The surface considered here posed a mixed problem. Acidic side chains stood close to basic ones, greasy methionine and leucine side chains lay between them, and a polar loop ran along one edge. A binder had to cover the greasy part without burying charges unpaired, and had to place its own charges beside opposite ones.

The target was a Holliday junction resolvase RusA-like endonuclease from Desulfovibrionaceae, possibly only one domain of it. Enzymes of the RusA family cut four-way DNA junctions. The binder was a nanobody, a single antibody domain that usually grips through three loops, CDR1 to CDR3.

Target sequence: MKLVVKIVPKAQMRARHGVVNGFSRTYKDKRQAAEEEALMTLLGPYQPTQPFQGQLLLGVKAFLPIPSSKTKTFKNLARKGVVRPTTKPDLDNLLKHVKDCLSKLRFWEDDKLVVGYLPHTGKYYSDEPRWEIEILECPHV

Starting binder sequence: EVQLVESGGGVVQPGGSLRLSCVASRIDVSLHIMAWYRQTPGNQRDWLATIFRAGGTNYADSVKGRFTVSRDNAKNTVYLQMNSLRPEDTALYYCRDLLEGYWGQGTLVTVSS

Numbering runs sequentially along each chain and does not follow an antibody scheme. All structures here were computed, and so was the direction of every binding change; none was confirmed by measurement. The starting binder, the first baseline, had no reliably predicted placement on the target, so its contacts could not be read. Each mutant was compared with the baseline of the moment.

## Ile33 to Tyr

Ile33 sat in CDR1 of the binder. Its greasy, branched side chain had no dependable contacts in the baseline. The mutation brought in a larger aromatic ring with a hydroxyl.

All told, the Ile33 to Tyr mutant was predicted to bind the target more weakly, and the baseline stayed as it was. The mutant's placement was also unreliable. Tyrosine's extra bulk may have suited this position poorly, though no contact could show it.

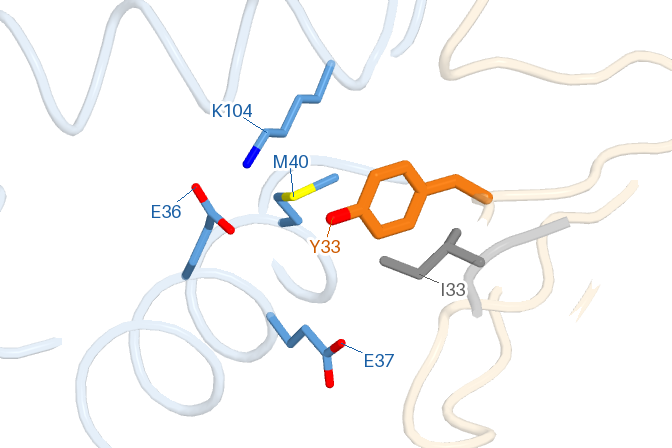
Close-up of binder Ile33 to Tyr, with the old side chain gray, the new one orange, and target residues Glu36, Glu37, Met40 and Lys104 blue. Dashes in these pictures mark polar contacts in a single prediction; the discussion ignores those that don't recur across predictions.

## Phe52 to Tyr

Phe52 belonged to CDR2, and its contacts were likewise unknown. The mutation kept the aromatic ring and added a hydroxyl.

Put simply, Phe52 to Tyr was predicted to make this binder stick to the target just as before. The baseline was kept. No trustworthy contacts emerged for Tyr52. The close likeness of the two side chains probably explains the small effect.

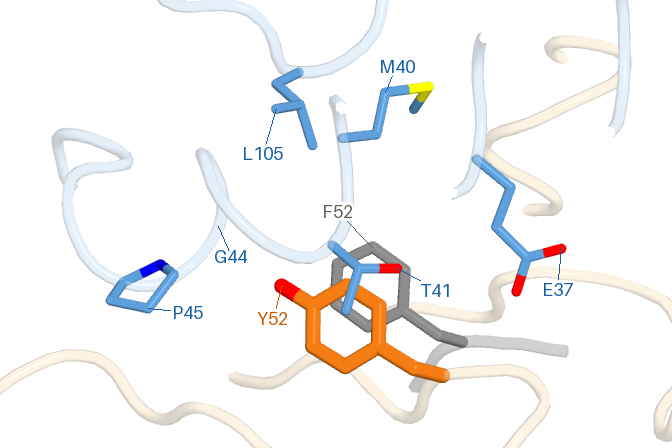
Close-up of binder Phe52 to Tyr, with target residues including Glu37, Met40, Thr41 and Leu105.

## Ile33 to Gln

This mutation returned to Ile33 in CDR1, still without a readable contact, and replaced its greasy side chain with a polar, uncharged one.

Predicted affinity class for Ile33 to Gln: compromised. The mutant was set aside. Its pose was too uncertain to give contacts for Gln33, but losing a greasy side chain may have been the cost.

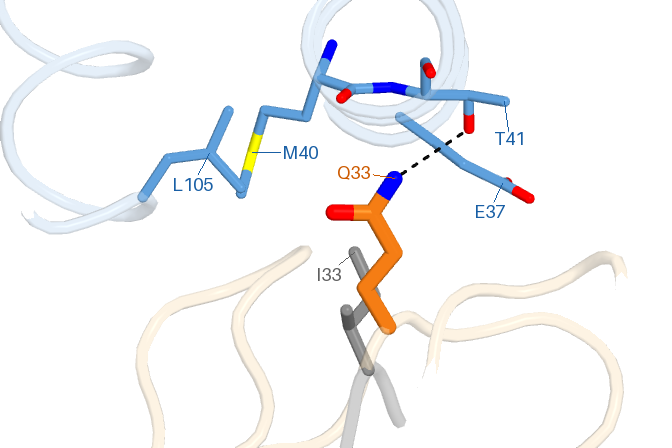
Close-up of binder Ile33 to Gln, with target residues Glu37, Met40, Thr41 and Leu105.

## Phe52 to Lys

At Phe52 in CDR2, where the baseline still offered no dependable contacts, the mutation exchanged an aromatic ring for a long, positively charged chain.

All told, the Phe52 to Lys mutant was predicted to bind the target more weakly, so Phe52 remained in the baseline. Lys52 had no confidently placed partner. A likely reason is that a charge was a poor substitute for a greasy surface here, even with acidic residues on the target.

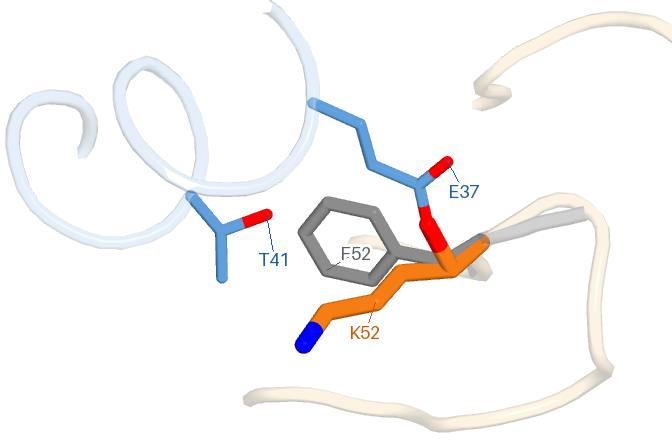
Close-up of binder Phe52 to Lys, with the old binder laid onto the new pose and target residues Glu37 and Thr41 drawn.

## Asn58 to Lys

Asn58 lay near the end of CDR2, and the baseline gave no reliable view of what it touched. The mutation replaced a short polar side chain with a longer, positively charged one.

Put simply, Asn58 to Lys was predicted to make this binder stick to the target less tightly. The baseline did not change. No contacts could be assigned to Lys58; its added length and charge may have been hard to accommodate.

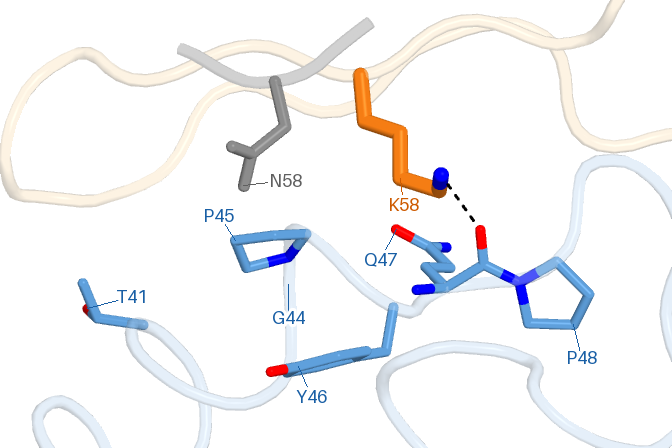
Close-up of binder Asn58 to Lys, with target residues including Thr41, Gly44, Pro45 and Gln47.

## Arg96 to Gln

Arg96 opened CDR3. Its partners, if any, were unresolved in the baseline. The mutation removed the positive charge but kept a polar side chain.

Predicted affinity class for Arg96 to Gln: unaltered. Arg96 was retained. Without a reliable pose for Gln96, the contacts could not say why the charge seemed dispensable in this background.

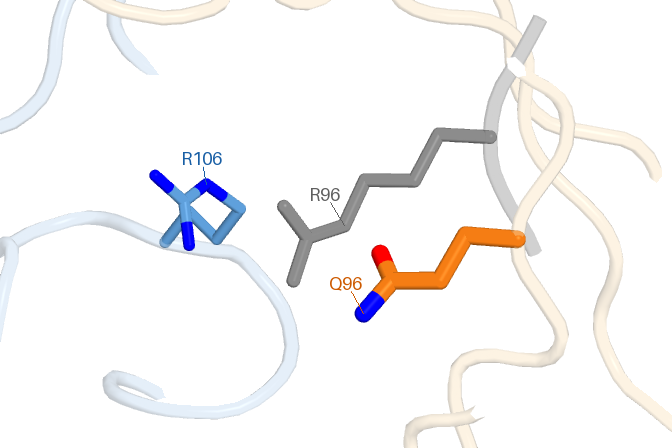
Close-up of binder Arg96 to Gln, with target residue Arg106.

## Arg53 to Leu

Arg53, in CDR2, also lacked contacts that could be trusted. Leucine took away its positive charge and left a shorter, greasy side chain.

All told, the Arg53 to Leu mutant was predicted to bind the target more weakly, and it was not carried forward. Leu53 had no dependable contacts either. Losing a positive charge near an acidic part of the target is a plausible reason.

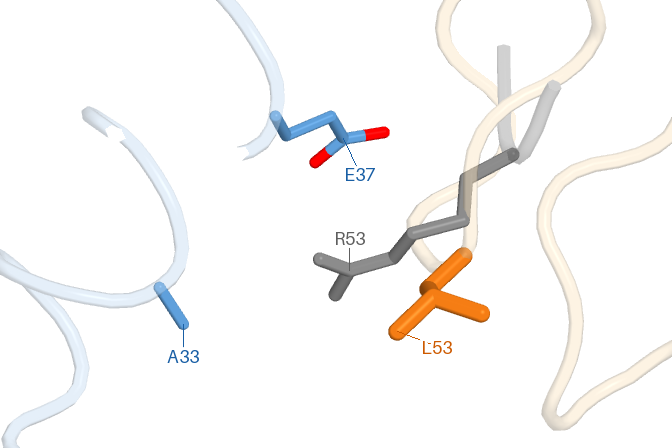
Close-up of binder Arg53 to Leu, with target residues Ala33 and Glu37.

## Ala54 to Thr

Ala54 was the small CDR2 residue beside Arg53, its surroundings equally uncertain. The mutation added bulk and a hydroxyl.

Put simply, Ala54 to Thr was predicted to make this binder stick to the target less tightly. Ala54 stayed in the baseline. The pose gave no contacts for Thr54; the larger side chain may have disturbed a place that suited a small one.

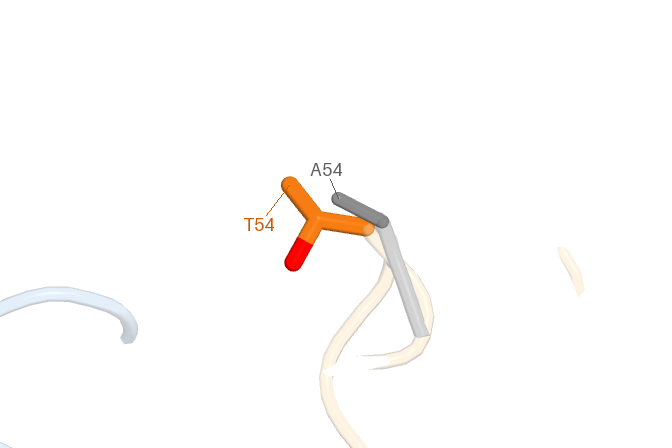
Close-up of binder Ala54 to Thr, with the old binder laid onto the new pose and no target residue close enough to be drawn.

## Thr50 to Lys

Thr50 stood at the start of CDR2, with no established contact. The mutation swapped a compact side chain bearing a hydroxyl for a long, charged one.

Predicted affinity class for Thr50 to Lys: compromised. The baseline was unchanged. Lys50 could not be placed with confidence, but its greater length and charge may have been unwelcome.

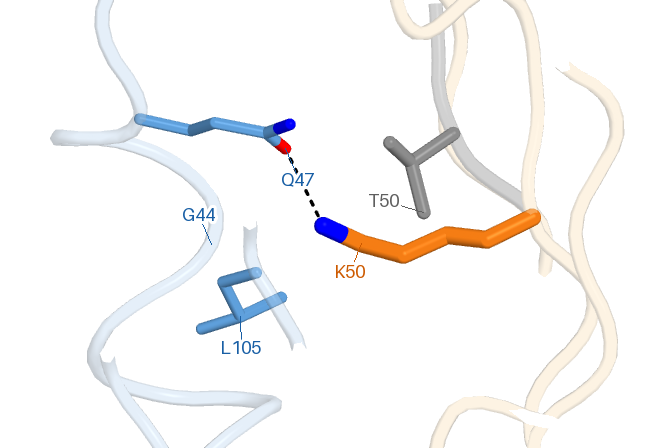
Close-up of binder Thr50 to Lys, with target residues Gly44, Gln47 and Leu105.

## Leu99 to Gly

Leu99 lay in the middle of CDR3. Nothing reliable was known of its contacts. Glycine removed the greasy side chain altogether.

All told, the Leu99 to Gly mutant was predicted to bind the target more weakly, leaving Leu99 in the baseline. No dependable contact appeared. Losing the side chain, gaining backbone freedom, or both could have contributed.

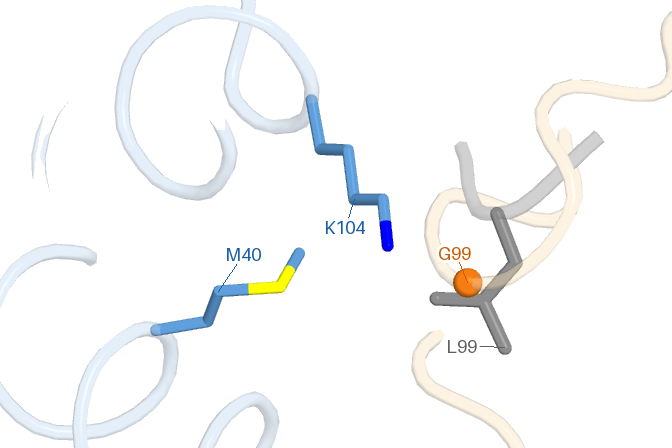
Close-up of binder Leu99 to Gly, with target residues Met40 and Lys104.

## Asn58 to Gly

The next mutation stripped Asn58 of its polar side chain. Its contacts in the baseline were still unreadable.

Put simply, Asn58 to Gly was predicted to make this binder stick to the target less tightly, and Asn58 was kept. The mutant's placement was no clearer. The missing side chain may have left this end of CDR2 with less to offer.

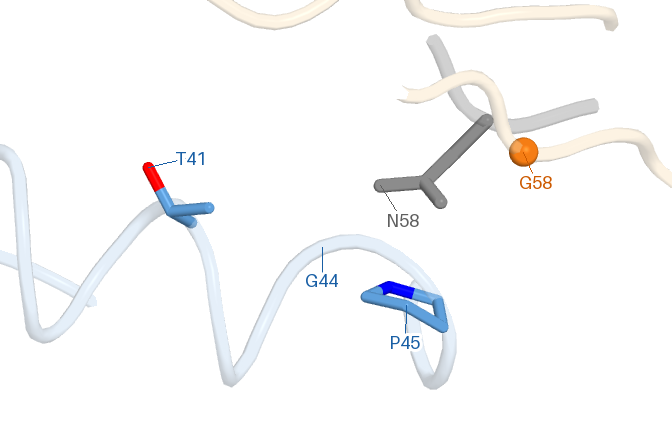
Close-up of binder Asn58 to Gly, with target residues Thr41, Gly44 and Pro45.

## Thr50 to Val

Valine is close to threonine in size but has no hydroxyl. The mutation therefore changed the polarity of Thr50 more than its bulk, again without known baseline contacts.

Predicted affinity class for Thr50 to Val: compromised. The baseline held. Val50 had no trustworthy contacts, yet the close match in size suggests that the hydroxyl was useful.

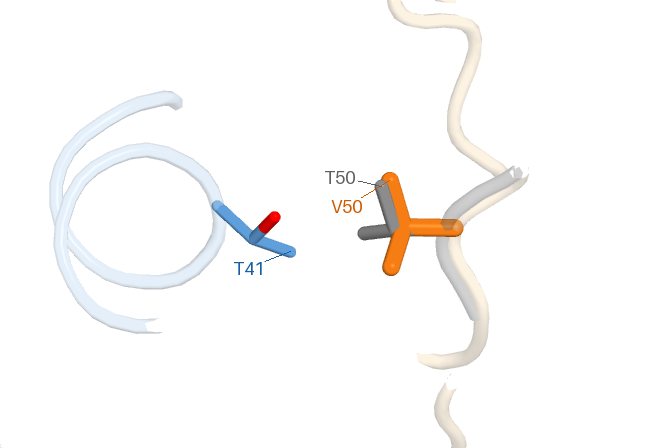
Close-up of binder Thr50 to Val, with the old binder laid onto the new pose and target residue Thr41 drawn.

## Leu99 to Asp

Here Leu99 in CDR3, still without a resolved partner, gave way to a shorter side chain with a negative charge.

All told, the Leu99 to Asp mutant was predicted to bind the target much more strongly, and it became the new baseline. The contacts could now be read: Asp99 formed salt bridges with the target's Lys28 and Lys104, although it also lay near the like-charged Glu36. Pairing with the two lysines probably outweighed that repulsion.

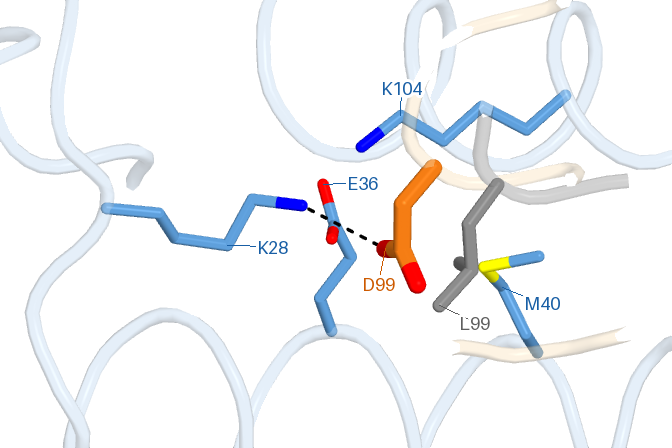
Close-up of binder Leu99 to Asp, with target residues Lys28, Glu36, Met40 and Lys104.

## Leu98 to Gly

In the Asp99 baseline, neighboring Leu98 made only slight contact with the target's Lys104 and Leu105. The mutation removed its side chain.

Put simply, Leu98 to Gly was predicted to make this binder stick to the target far more tightly. Gly98 joined Asp99 in the baseline. Gly98 itself kept only a slight contact with Lys104. Elsewhere, Thr50 gained a hydrogen bond to Gln47, Arg96 gained one to the backbone of Lys104, and Phe52 packed against Leu105 while losing its packing on Glu37. Removing bulk may have let the binder settle more closely.

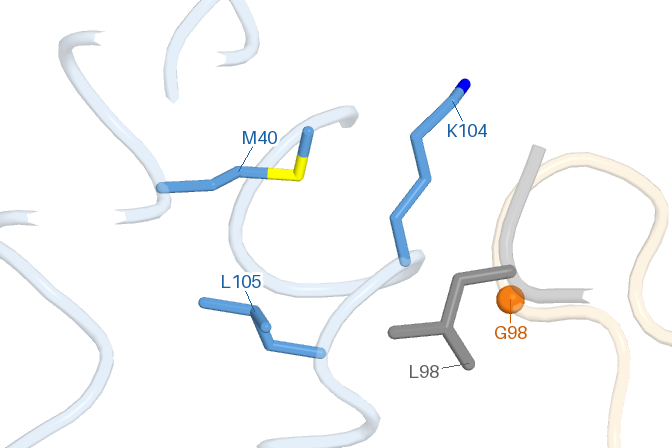
Close-up of binder Leu98 to Gly, with target residues Met40, Lys104 and Leu105.

## Glu100 to Asp

Glu100, next along CDR3, had no lasting contact with the target. The mutation shortened its side chain and kept the negative charge.

Predicted affinity class for Glu100 to Asp: unaltered. The baseline still carried Glu100. Asp100 made no lasting contact either. Asp99 lost its salt bridge with Lys28, while Arg53 no longer sat near that like-charged lysine; these changes may have offset each other.

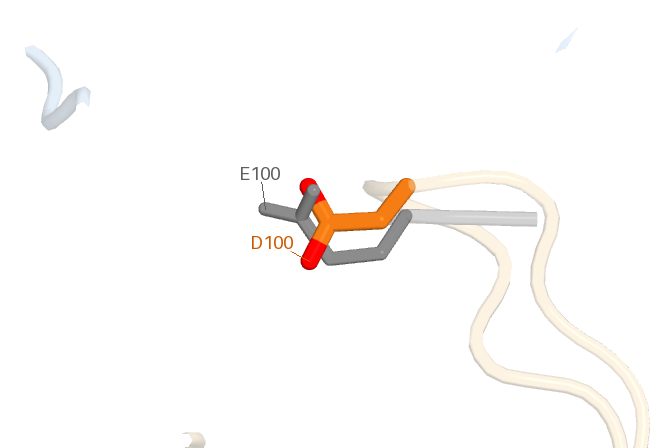
Close-up of binder Glu100 to Asp, with no target residue close enough to be drawn.

## Asn58 to His

Asn58 now had a visible role, a light touch on the target's Gly44 and Pro45. Histidine offered a larger, ring-shaped side chain that was still polar.

All told, the Asn58 to His mutant was predicted to bind the target no differently, so Asn58 remained. His58 packed on Gly44 and Pro45 and hydrogen-bonded to the backbone of Thr41, while the binder's Trp47 gained a hydrogen bond to Gln47. These additions do not explain the lack of improvement.

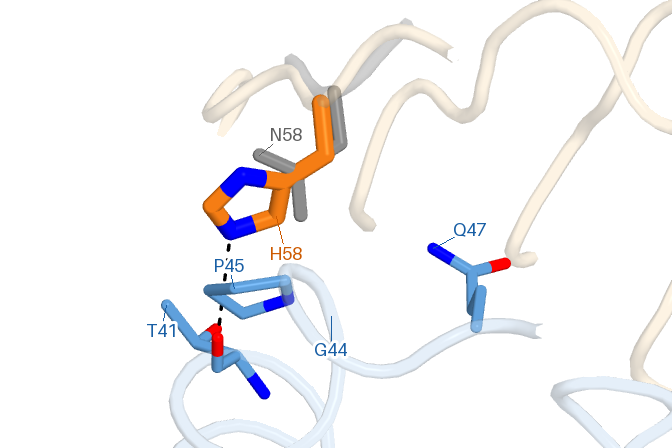
Close-up of binder Asn58 to His, with target residues Thr41, Gly44, Pro45 and Gln47.

## Ile33 to Gly

In the current baseline, Ile33 packed against the target's Met40. This mutation took away its whole side chain.

Put simply, Ile33 to Gly was predicted to make this binder stick to the target far less tightly. Ile33 was retained. The mutant no longer had a dependable placement, so Gly33 showed no contacts. Loss of the greasy contact with Met40 is the likeliest reason.

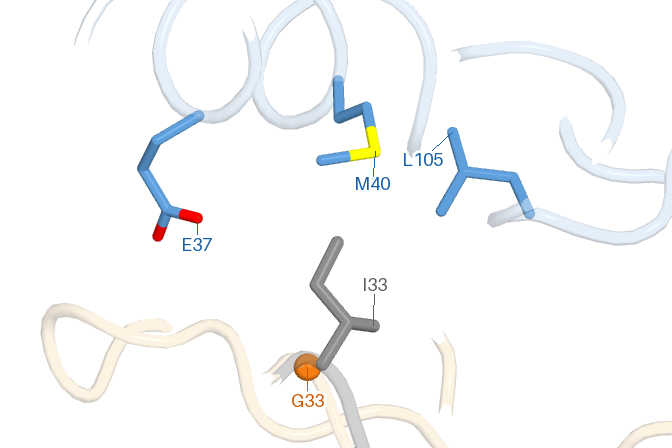
Close-up of binder Ile33 to Gly, with the mutant laid onto the earlier design's pose and target residues Glu37, Met40 and Leu105 drawn.

## Phe52 to Leu

Phe52 packed on the target's Met40, Thr41 and Leu105. The mutation kept a greasy side chain but made it smaller and removed the aromatic ring.

Predicted affinity class for Phe52 to Leu: improved. Leu52 entered the baseline with Gly98 and Asp99. It still packed on Met40 and Thr41, but not on Leu105. Ile33 gained packing on Lys104, Ala54 on Glu37, and Trp47 a hydrogen bond to Gln47. Against this, Arg53 lost a salt bridge with Glu37 and a hydrogen bond to the backbone of Ala33, and Asp99 lost its salt bridge with Lys28. The smaller side chain may have allowed a better overall fit.

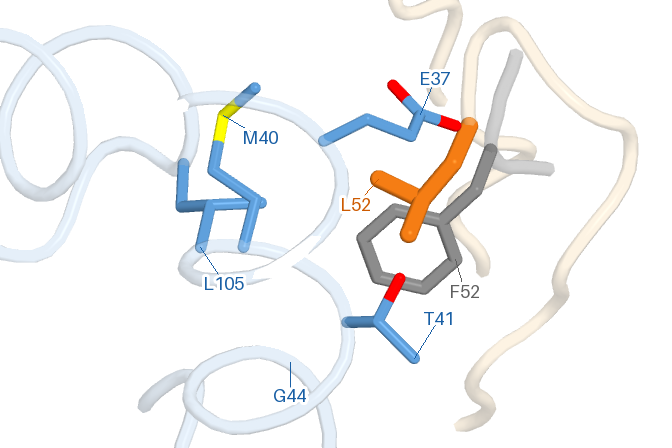
Close-up of binder Phe52 to Leu, with target residues including Glu37, Met40, Thr41 and Leu105.

## The final design

The last baseline was the best design overall, predicted to bind far more strongly than the start. It carried Leu52, Gly98 and Asp99.

Final binder sequence: EVQLVESGGGVVQPGGSLRLSCVASRIDVSLHIMAWYRQTPGNQRDWLATILRAGGTNYADSVKGRFTVSRDNAKNTVYLQMNSLRPEDTALYYCRDGDEGYWGQGTLVTVSS

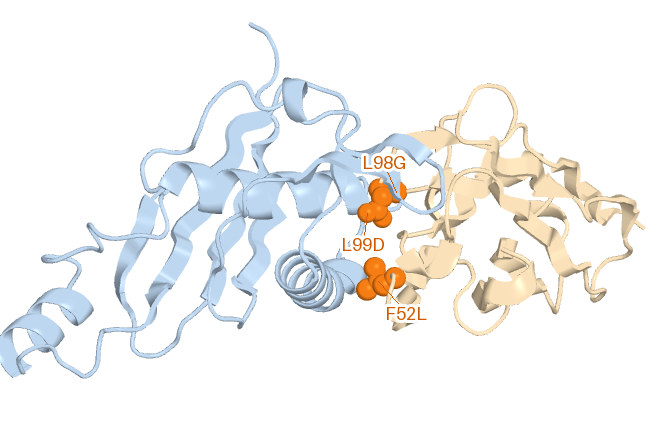
The whole final complex, with the target pale blue, the binder pale orange, and the side chains that differ from the start shown as orange spheres.

## What this target wants from a binder

The predictions favored a greasy center. Ile33 packed on the target's Met40 and Lys104, and Tyr, Gln and Gly all did worse there. Position 52 also favored a greasy side chain: Leu did better than Phe, Tyr matched Phe, and Lys did worse, though Leu was tried only in the later background.

Around that center, charge and polarity had to be placed with care. Asp99 gave a large predicted gain where Gly had failed, which favors a negative charge facing the target's lysines. Its exact pairing is less certain, because the final pose kept packing on Lys104 but no listed salt bridge. Arg53 paired with Glu36, and its backbone bonded to Glu37; Leu was disfavored there. Thr50 hydrogen-bonded to Gln47, and both Lys and Val were worse, so a small side chain with a hydroxyl looks best.

Small residues mattered too. Gly98 was strongly favored over Leu, and Ala54 over Thr. Asn58 packed on Gly44 and Pro45; His was tolerated, while Lys and Gly were not favored. Arg96 bonded to the backbone of Lys104 in the final pose, but its swap to Gln was tested only in the starting background, so its value now remains open. Glu100 to Asp made no predicted difference.

The framework helped as well, with Trp47 and Asp46 meeting the target's loop at Gln47, Thr49 and Gln50, though neither was mutated. The predictions advise against polar or missing side chains at 33, a positive charge at 50, 52 or 58, and added bulk at 54 or 98.